The starting design is a nanobody directed at a toxin from Sphingomonadaceae, and it has no well-defined position on that target. All structures and outcomes here are computed, and none has been checked by experiment.

Target sequence: MSGYRLSKAAADDLARIAEYTVETFGPAQALAYRDSLISTFEFLAENPRAARLRNELTPPVRMHPHKPHLIIYSVEDDAILIVRIRHGREDWISEASDE

Starting nanobody: QVQLVESGGGLVQAGGSLRLSCAASRRSIILWAVAWFRQAPGKEREFVAKISSDGSSTTYGDSVKGRFTISRDNAEYLVYLQMDSLKPEDTAVYYCAASPLLGVTTSSDGYVYWGQGTQVTVSS

A model of the two together, with the target as the first chain:
């Protein structure tokens, strides 16, 4: 549980996901989805190299799918940093390149 | 996009009571832990109370334990701070804050969204 941290951008991403899921599916489904995301963060913290390092990206990161989102993270010492939580693969590639 | 607005502050005599409210602009607040902090002039921001997203877990700062009660109404998207037995030392601007993390903290650094604050003044 203490093996991961969220960047400010990832916290904002989580906030947008929460808004969307509550408005679209209602509170019960939104809570279930948030809990499933947290469980995946904990899994990645315990298995930080579960996803391969994507050296072709700038900066290099690891990516793990969690329907319909992609968890983007990096490994730090004994913990992981959740860098972004993006919807599908197409959204984050396009936005990252523009900046 | 989540905006928090505090209300219910004011001037009250020592020994009196006030109830502060924190309203969120978005329904997603029900997924978030919420806390109250306060800051008196010339002092550091102090943790007052926090409540888990479902309301099942609460924590209080030592200076307010037994006198203040945090609660939430997720049907109305509101969080409350009931302040009883108020003392002049409770005079401060009170802030509502929210965090997406389930492991809520007593440090202000753990909170992402903040209200603008409401003044509470306790006169002797």
């Amino acid at each position: 549980m203490s093996g991961y941290r969220l960047s400010k951008a990832a916290a904002d991403d989580l906030a947008r996901i929460a808004e969307y899921t509550v408005e679209t599916f209602g509170p019960a489904q939104a809570l279930a989805y948030r809990d499933s995301l947290i469980s995946t963060f904990e899994f990645l913290a315990e298995n930080p190299r579960a996803a391969r390092l994507r050296n072709e990206l700038t900066p290099p990161v690891r990516m793990h799918p969690h329907k319909p989102h992609l968890i983007i993270y990096s490994v730090e010492d004994d913990a992981i940093l959740i860098v972004r939580i993006r919807h599908g693969r197409e959204d984050w590639i396009s936005e990252a390149s523009d900046e | 996009q989540v905006q928090l607005v505090e209300s219910g502050g004011g001037l009250v005599q020592a020994g009196g009571s006030l109830r502060l409210s924190c309203a969120a602009s978005r329904r997603s607040i029900i997924l978030w832990a919420v806390a109250w902090f306060r800051q008196a002039p010339g002092k550091e921001r102090e943790f007052v109370a926090k409540i888990s997203s479902d309301g099942s877990s609460t924590t209080y700062g030592d200076s307010v334990k037994g006198r203040f009660t945090i609660s939430r109404d997720n049907a109305e998207y509101l969080v409350y701070l009931q302040m009883d037995s108020l003392k002049p030392e409770d005079t401060a601007v009170y802030y509502c804050a929210a965090s997406p993390l389930l492991g809520v903290t007593t440090s202000s650094d753990g909170y992402v969204y903040w209200g603008q604050g409401t003044q509470v003044t306790v006169s002797s």

Residues are numbered sequentially along each chain, not by an antibody scheme. Every mutation is in the binder, and each trial is compared with the reference, the best design so far.

## Trial 1: Position 100

P100N replaces a proline in CDR3 whose contacts are still undefined. Which way does affinity move?

Prediction: Neither way; it is likely unchanged. The nanobody still finds no settled position, so there are no contacts to interpret. Pro100 stays.

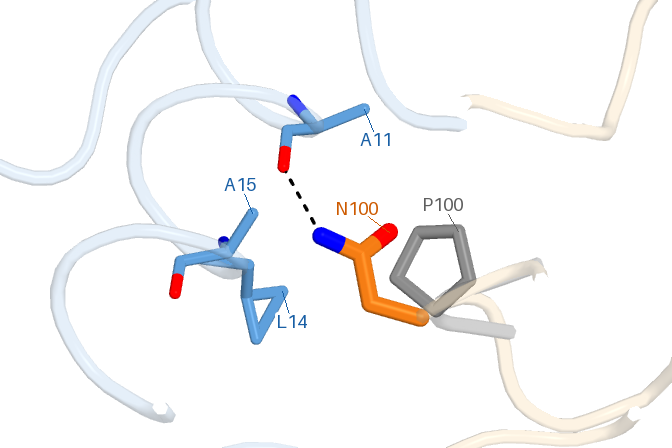
P100N near target Ala11, Leu14 and Ala15, with the old side chain gray, the new one orange and target residues blue. In every panel, a dashed line is a polar contact in that particular model; the text goes by what most predictions agree on, which may be fewer bonds.

## Trial 2: Position 102

L102P puts a proline into CDR3, replacing a leucine with no assignable contacts. Is this a better binder than the reference?

Prediction: Yes, it is expected to be better. The nanobody now has a defined position, with Pro102 against target Arg34 and Ile38. Proline restricts the backbone and may hold the loop in a shape that suits this helical surface. This becomes the reference.

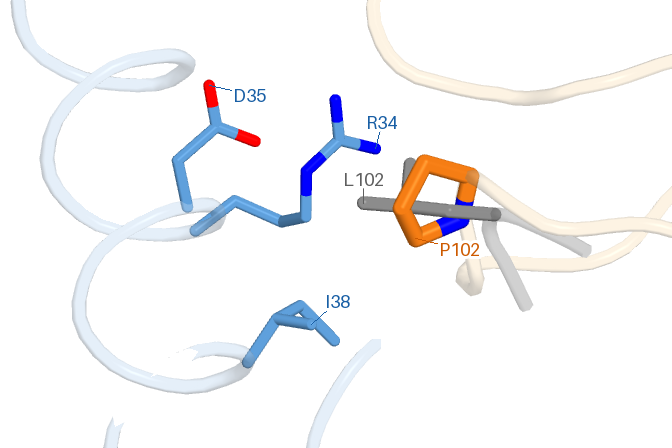
L102P with target Arg34, Asp35 and Ile38.

## Trial 3: Position 101

Binder Leu101, in CDR3, rests on the target's strand residues Tyr4 and Leu6. What would you expect L101V to do to binding strength?

Prediction: Probably nothing. Valine keeps target Leu6 and trades Tyr4 for Ile38, and one hydrophobic contact plausibly makes up for the other. Leu101 stays.

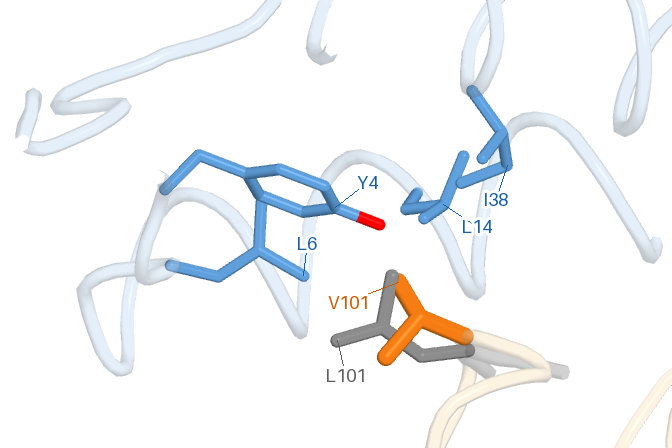
L101V with target Tyr4, Leu6, Leu14 and Ile38.

## Trial 4: Positions 26, 28 and 53

In CDR1, Arg26 touches target Glu19, and Ser28 touches target Ala18 and Glu19. In CDR2, Ser53 grazes target Leu31 and Arg34. In which direction does R26F+S28G+S53G shift affinity?

Prediction: Upward; affinity likely rises. Phe26 lies against target Ala15 and Glu19, while Gly53 has no lasting contact. Binder Gly28 and Arg27 both gain backbone hydrogen bonds to Glu19, and binder Ile30 reaches target Val22. CDR1 seems to settle closer to the helix, though no single mutation can take the credit. All three carry forward.

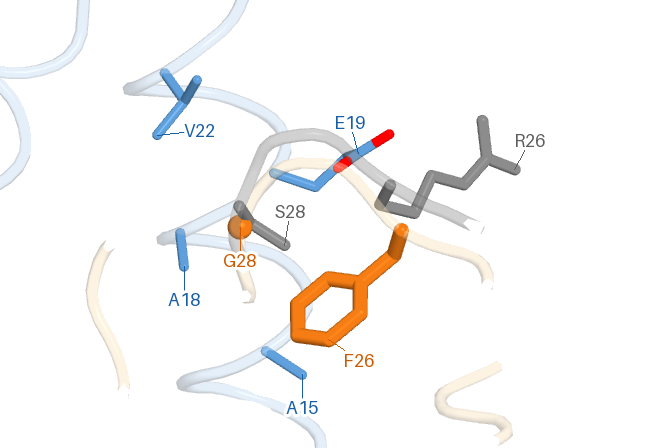
S28G and R26F with target Ala15, Ala18, Glu19 and Val22.

## Trial 5: Position 26

F26Q replaces the ring lying against target Ala15 and Glu19 with an amide. Does this version bind better?

Prediction: No, it is modelled as a poorer binder. Gln26 only brushes those two residues, suggesting that the ring supplies useful packing in this reference. Phe26 stays.

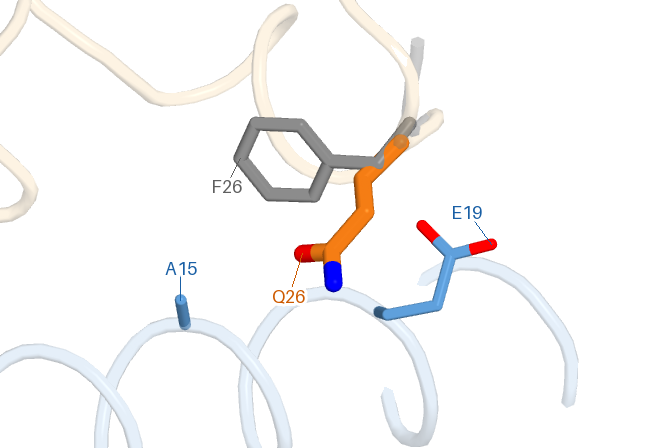
F26Q with target Ala15 and Glu19.

## Trial 6: Position 28

Binder Gly28 makes a backbone hydrogen bond to target Glu19. What, if anything, does G28Q do to binding?

Prediction: It probably weakens it greatly. The complex loses its defined arrangement. The small serine was accommodated here earlier, but glutamine may be too long for a loop running so near the helix. Gly28 stays.

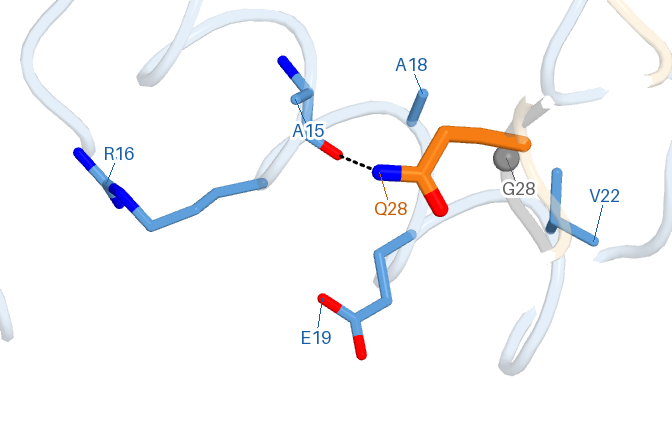
G28Q with target Ala15, Arg16, Ala18, Glu19 and Val22.

## Trial 7: Position 31

The binder's Leu31, in CDR1, touches target Ala18, Val22, Ala30 and Leu31, and makes a backbone hydrogen bond to target Arg34. Where does L31A take affinity?

Prediction: Downward; it likely drops. Alanine keeps the hydrogen bond and the contact with target Leu31 but loses the others. A methyl group appears too short to fill this hydrophobic patch. The leucine stays.

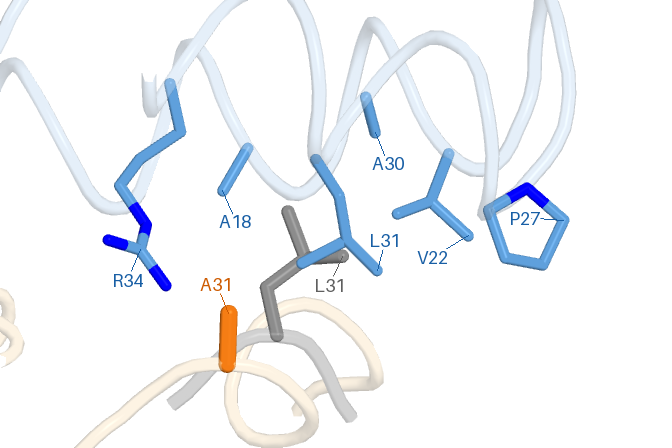
L31A with target Ala18, Val22, Pro27, Ala30, Leu31 and Arg34.

## Trial 8: Position 32

Binder Trp32, in CDR1, sits against target Ala15. Is the W32F version a better binder?

Prediction: Yes, it is computed to be better. Phe32 touches the same alanine, so the contacts do not explain the gain, although a smaller ring may fit more easily. This is the new reference.

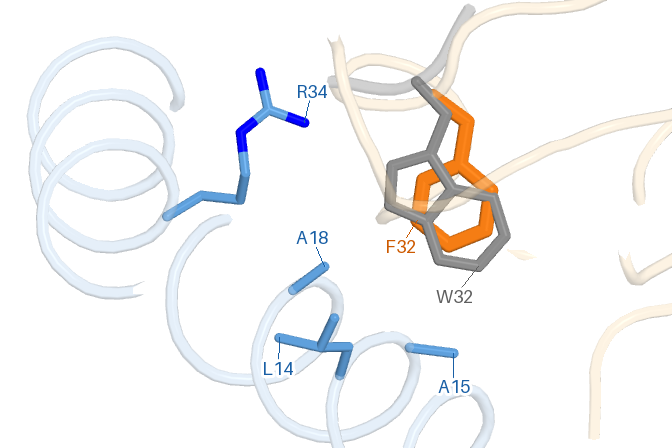
W32F with target Leu14, Ala15, Ala18 and Arg34.

## Trial 9: Positions 26, 32, 101 and 102

Binder Phe26 now touches only target Glu19, and Phe32 meets Ala15. Binder Leu101 covers target Tyr4 and Leu6, and Pro102 covers Arg34 and Ile38. What do you expect from F26E+F32M+L101F+P102L?

Prediction: Probably much weaker binding. The nanobody can no longer be placed reliably. Undoing the helpful Pro102 is a likely cause, and Glu26 could repel target Glu19, but the effects cannot be separated. The reference stands.

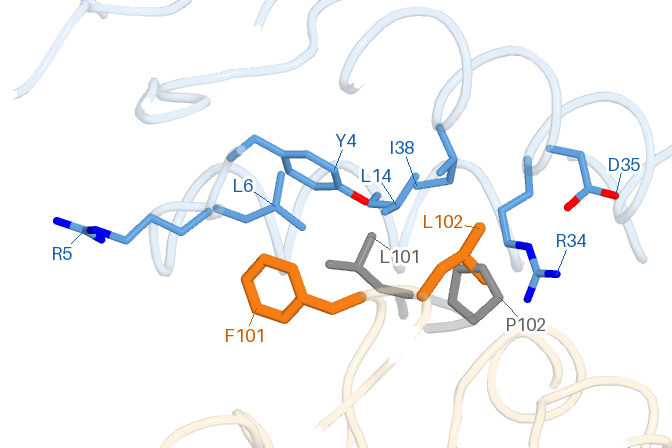
L101F and P102L with target Tyr4, Leu6, Leu14, Arg34 and Ile38.

## Trial 10: Positions 31, 32, 112 and 113

Binder Leu31 fills the patch around target Val22, and Phe32 meets target Ala15. In CDR3, Val112 touches target Lys8 and Ala11, while Tyr113 hydrogen-bonds to target Asp12 and to the backbone of Ala11 and Asp12. Which way does L31R+F32H+V112L+Y113I move affinity?

Prediction: Far downward; it likely drops sharply. No dependable arrangement emerges. Arginine brings charge to a hydrophobic patch, and isoleucine lacks tyrosine's hydrogen-bonding hydroxyl; either could contribute. None of these mutations is kept.

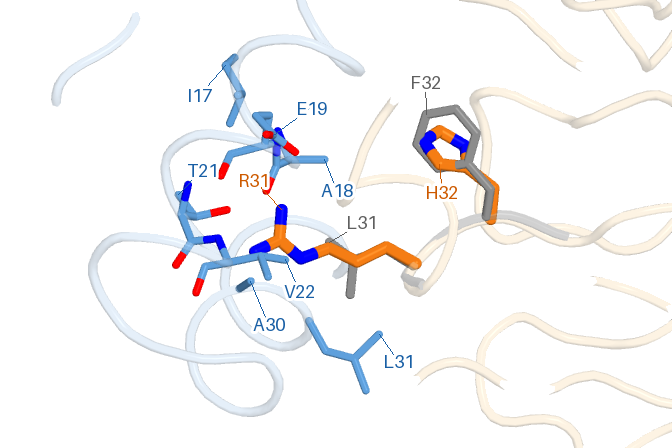
L31R and F32H laid onto the reference's pose, with target Ala18, Glu19, Val22, Ala30 and Leu31.

## Trial 11: Position 26

F26Q returns, this time in a reference that carries Phe32 and whose Phe26 touches only target Glu19. Does it make a better binder?

Prediction: No, the two are expected to be on par. Gln26 keeps the Glu19 contact. With the ring no longer reaching target Ala15, there is perhaps less to lose than in trial 5. Phe26 stays.

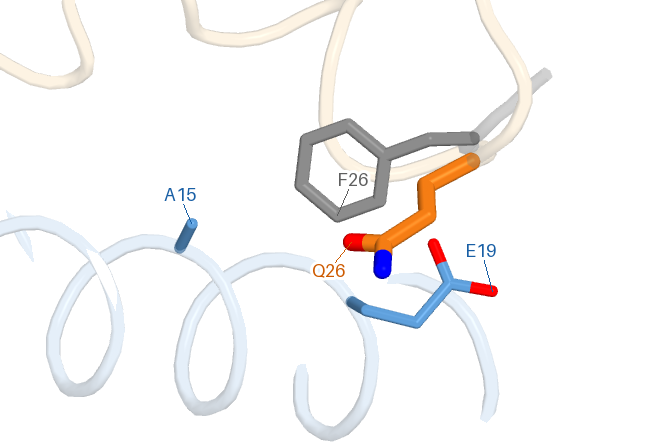
F26Q with target Ala15 and Glu19.

## Trial 12: Positions 26, 32 and 100

Binder Phe26 and Phe32 meet target Glu19 and Ala15, respectively. Binder Pro100 lies against target Ala11 and Leu14 and makes a backbone hydrogen bond to Arg34. How should F26R+F32L+P100G affect binding?

Prediction: It probably weakens it severely. The nanobody's position becomes uncertain. Arg26 was compatible with a defined complex earlier, so suspicion falls more on the lost ring at 32 or on glycine loosening CDR3. The reference is unchanged.

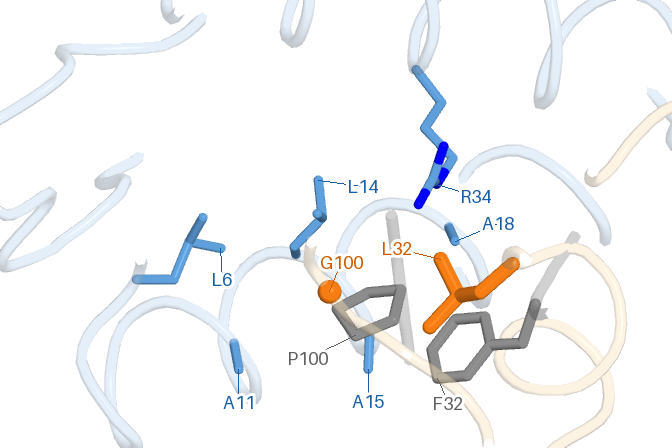
P100G and F32L with target Leu6, Ala11, Leu14, Ala15, Ala18 and Arg34.

## Trial 13: Position 101

L101F sets an aromatic ring where binder Leu101 touches target Tyr4 and Leu6. In which direction does affinity shift?

Prediction: Downward; it likely falls. Phe101 keeps both contacts and adds target Ile38, but binder Pro102 loses touch with target Arg34. Since the smaller valine was tolerated, the ring's bulk may be displacing the loop. Leu101 stays.

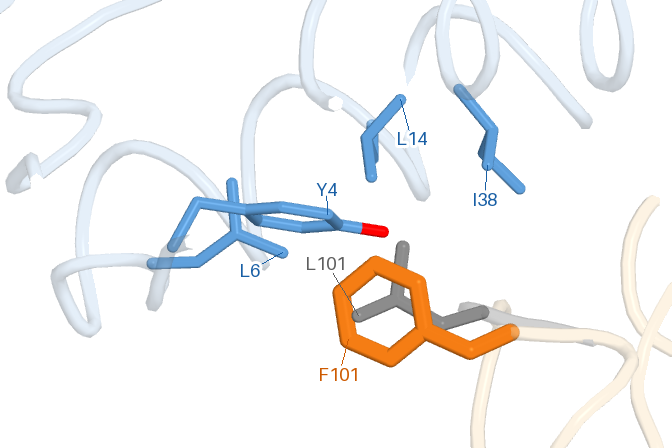
L101F with target Tyr4, Leu6, Leu14 and Ile38.

## Trial 14: Positions 26, 53, 109 and 112

Binder Phe26 touches target Glu19, and Val112 touches target Lys8 and Ala11. Neither Gly53 nor CDR3's Asp109 has a persistent contact. Is F26Q+G53S+D109E+V112D a better binder?

Prediction: Yes, it is modelled as better. Ser53 hydrogen-bonds to target Arg34, Gln26 keeps Glu19, Asp112 keeps only Ala11, and Glu109 stays clear of the target. Binder Pro100 gains target Ala15 but gives up its backbone hydrogen bond to Arg34. The serine's new bond may help, though no trial isolates it. All four mutations enter the reference.

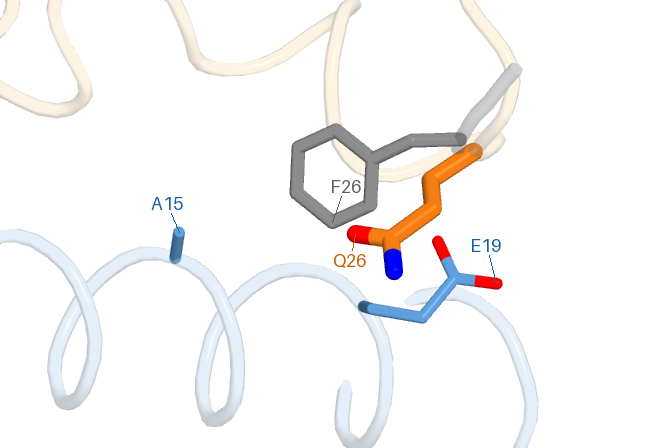
F26Q with target Ala15 and Glu19.

## Trial 15: Positions 26, 28, 30 and 102

Binder Gln26 and Gly28 engage target Glu19. Binder Ile30 rests on target Val22 and Pro27, and Pro102 on Arg34 and Ile38. What would Q26R+G28S+I30R+P102L do to binding strength?

Prediction: Probably reduce it greatly. The complex is again undefined, as in every design with Leu102. Placing Arg30 at a hydrophobic contact may add to the damage. The reference stands.

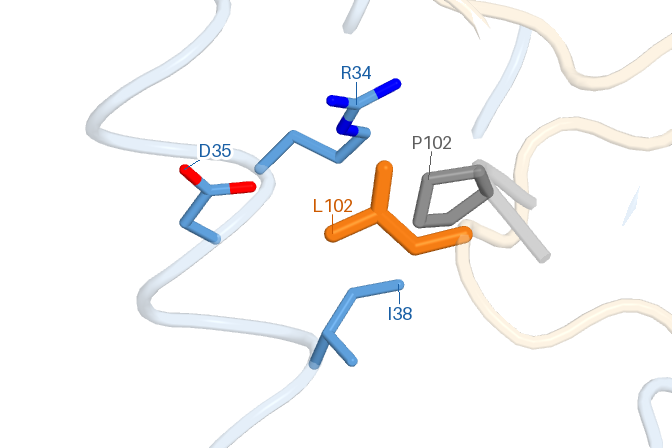
P102L with target Arg34, Asp35 and Ile38.

## Trial 16: Positions 53, 102 and 112

Binder Ser53 hydrogen-bonds to target Arg34, Pro102 lies against Arg34 and Ile38, and Asp112 touches target Ala11. Which way does S53K+P102D+D112T send affinity?

Prediction: Steeply downward; it likely drops a long way. Asp102 forms a salt bridge with target Arg34 but leaves Ile38 and sits near the like-charged Asp35. Lys53 touches target Leu31 and Arg34, putting two positive charges together. Thr112 meets target Lys8 and Ala11, and binder Pro100 regains its bond to Arg34. Repulsion and the loss of proline plausibly outweigh these gains. Nothing carries forward.

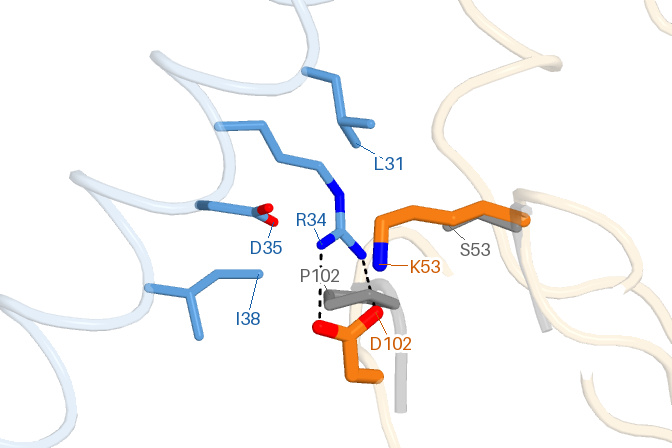
P102D and S53K with target Leu31, Arg34, Asp35 and Ile38.

## Trial 17: Positions 28, 100 and 112

Binder Gly28 hydrogen-bonds to target Glu19, Pro100 lies on target Ala11, Leu14 and Ala15, and Asp112 touches Ala11. Does G28R+P100D+D112E bind better than the reference?

Prediction: No, it is expected to be far poorer. The nanobody has no reliable placement. Arg28 may crowd the helix as glutamine seemed to, and Asp100 brings charge to a nonpolar surface, though neither is tested alone. The reference stands.

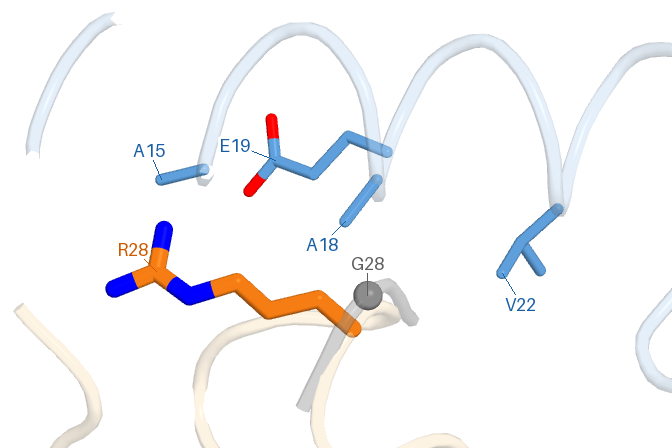
G28R with target Ala15, Ala18, Glu19 and Val22.

## What this target wants

The best design is that of trial 14, predicted to bind far better than the start and through a well-defined interface. Its net mutations are R26Q+S28G+W32F+L102P+D109E+V112D.

Final nanobody: QVQLVESGGGLVQAGGSLRLSCAASQRGIILFAVAWFRQAPGKEREFVAKISSDGSSTTYGDSVKGRFTISRDNAEYLVYLQMDSLKPEDTAVYYCAASPLPGVTTSSEGYDYWGQGTQVTVSS

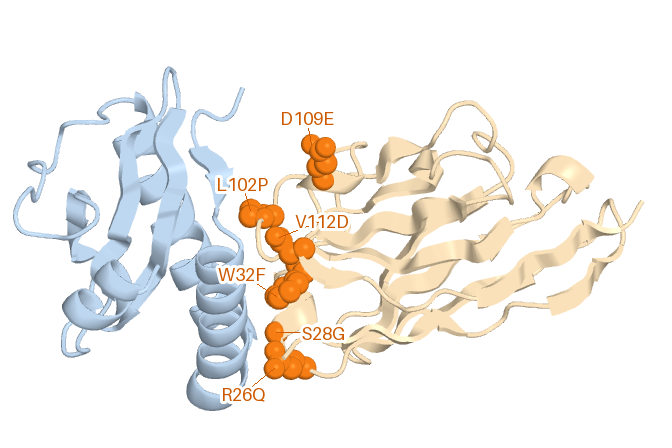
The whole final complex, with the target pale blue, the binder pale orange and side chains that differ from the start as orange spheres.

The predictions favor a binder that covers the target's hydrophobic helical surface with closely fitting loops. In CDR1, they favor glycine at 28, where the backbone joins that of Arg27 in bonding to target Glu19; Arg27 also forms a salt bridge with target Glu23. Binder Ile30 and Leu31 supply aliphatic packing around target Val22, and phenylalanine is preferred to tryptophan at 32, against target Ala15. Position 26 accepts phenylalanine or glutamine once Phe32 is present.

In CDR3, they favor proline at 102, against target Arg34 and Ile38, and leucine or valine at 101, by the target's strand. Binder Pro100 covers target Ala11, Leu14 and Ala15, while Tyr113 hydrogen-bonds to Ala11 and Asp12. In CDR2, the small, polar Ser53 bonds to target Arg34. The individual worth of these last three residues is less certain, as is that of Glu109 and Asp112.

The predictions argue against a long side chain at binder position 28, shrinking 31 to alanine, a bulky ring at 101 and giving up Pro102. On the weaker evidence of combined mutations, they also discourage charge at the hydrophobic contacts of binder positions 30, 31 and 100, and like charges beside target Glu19, Arg34 or Asp35.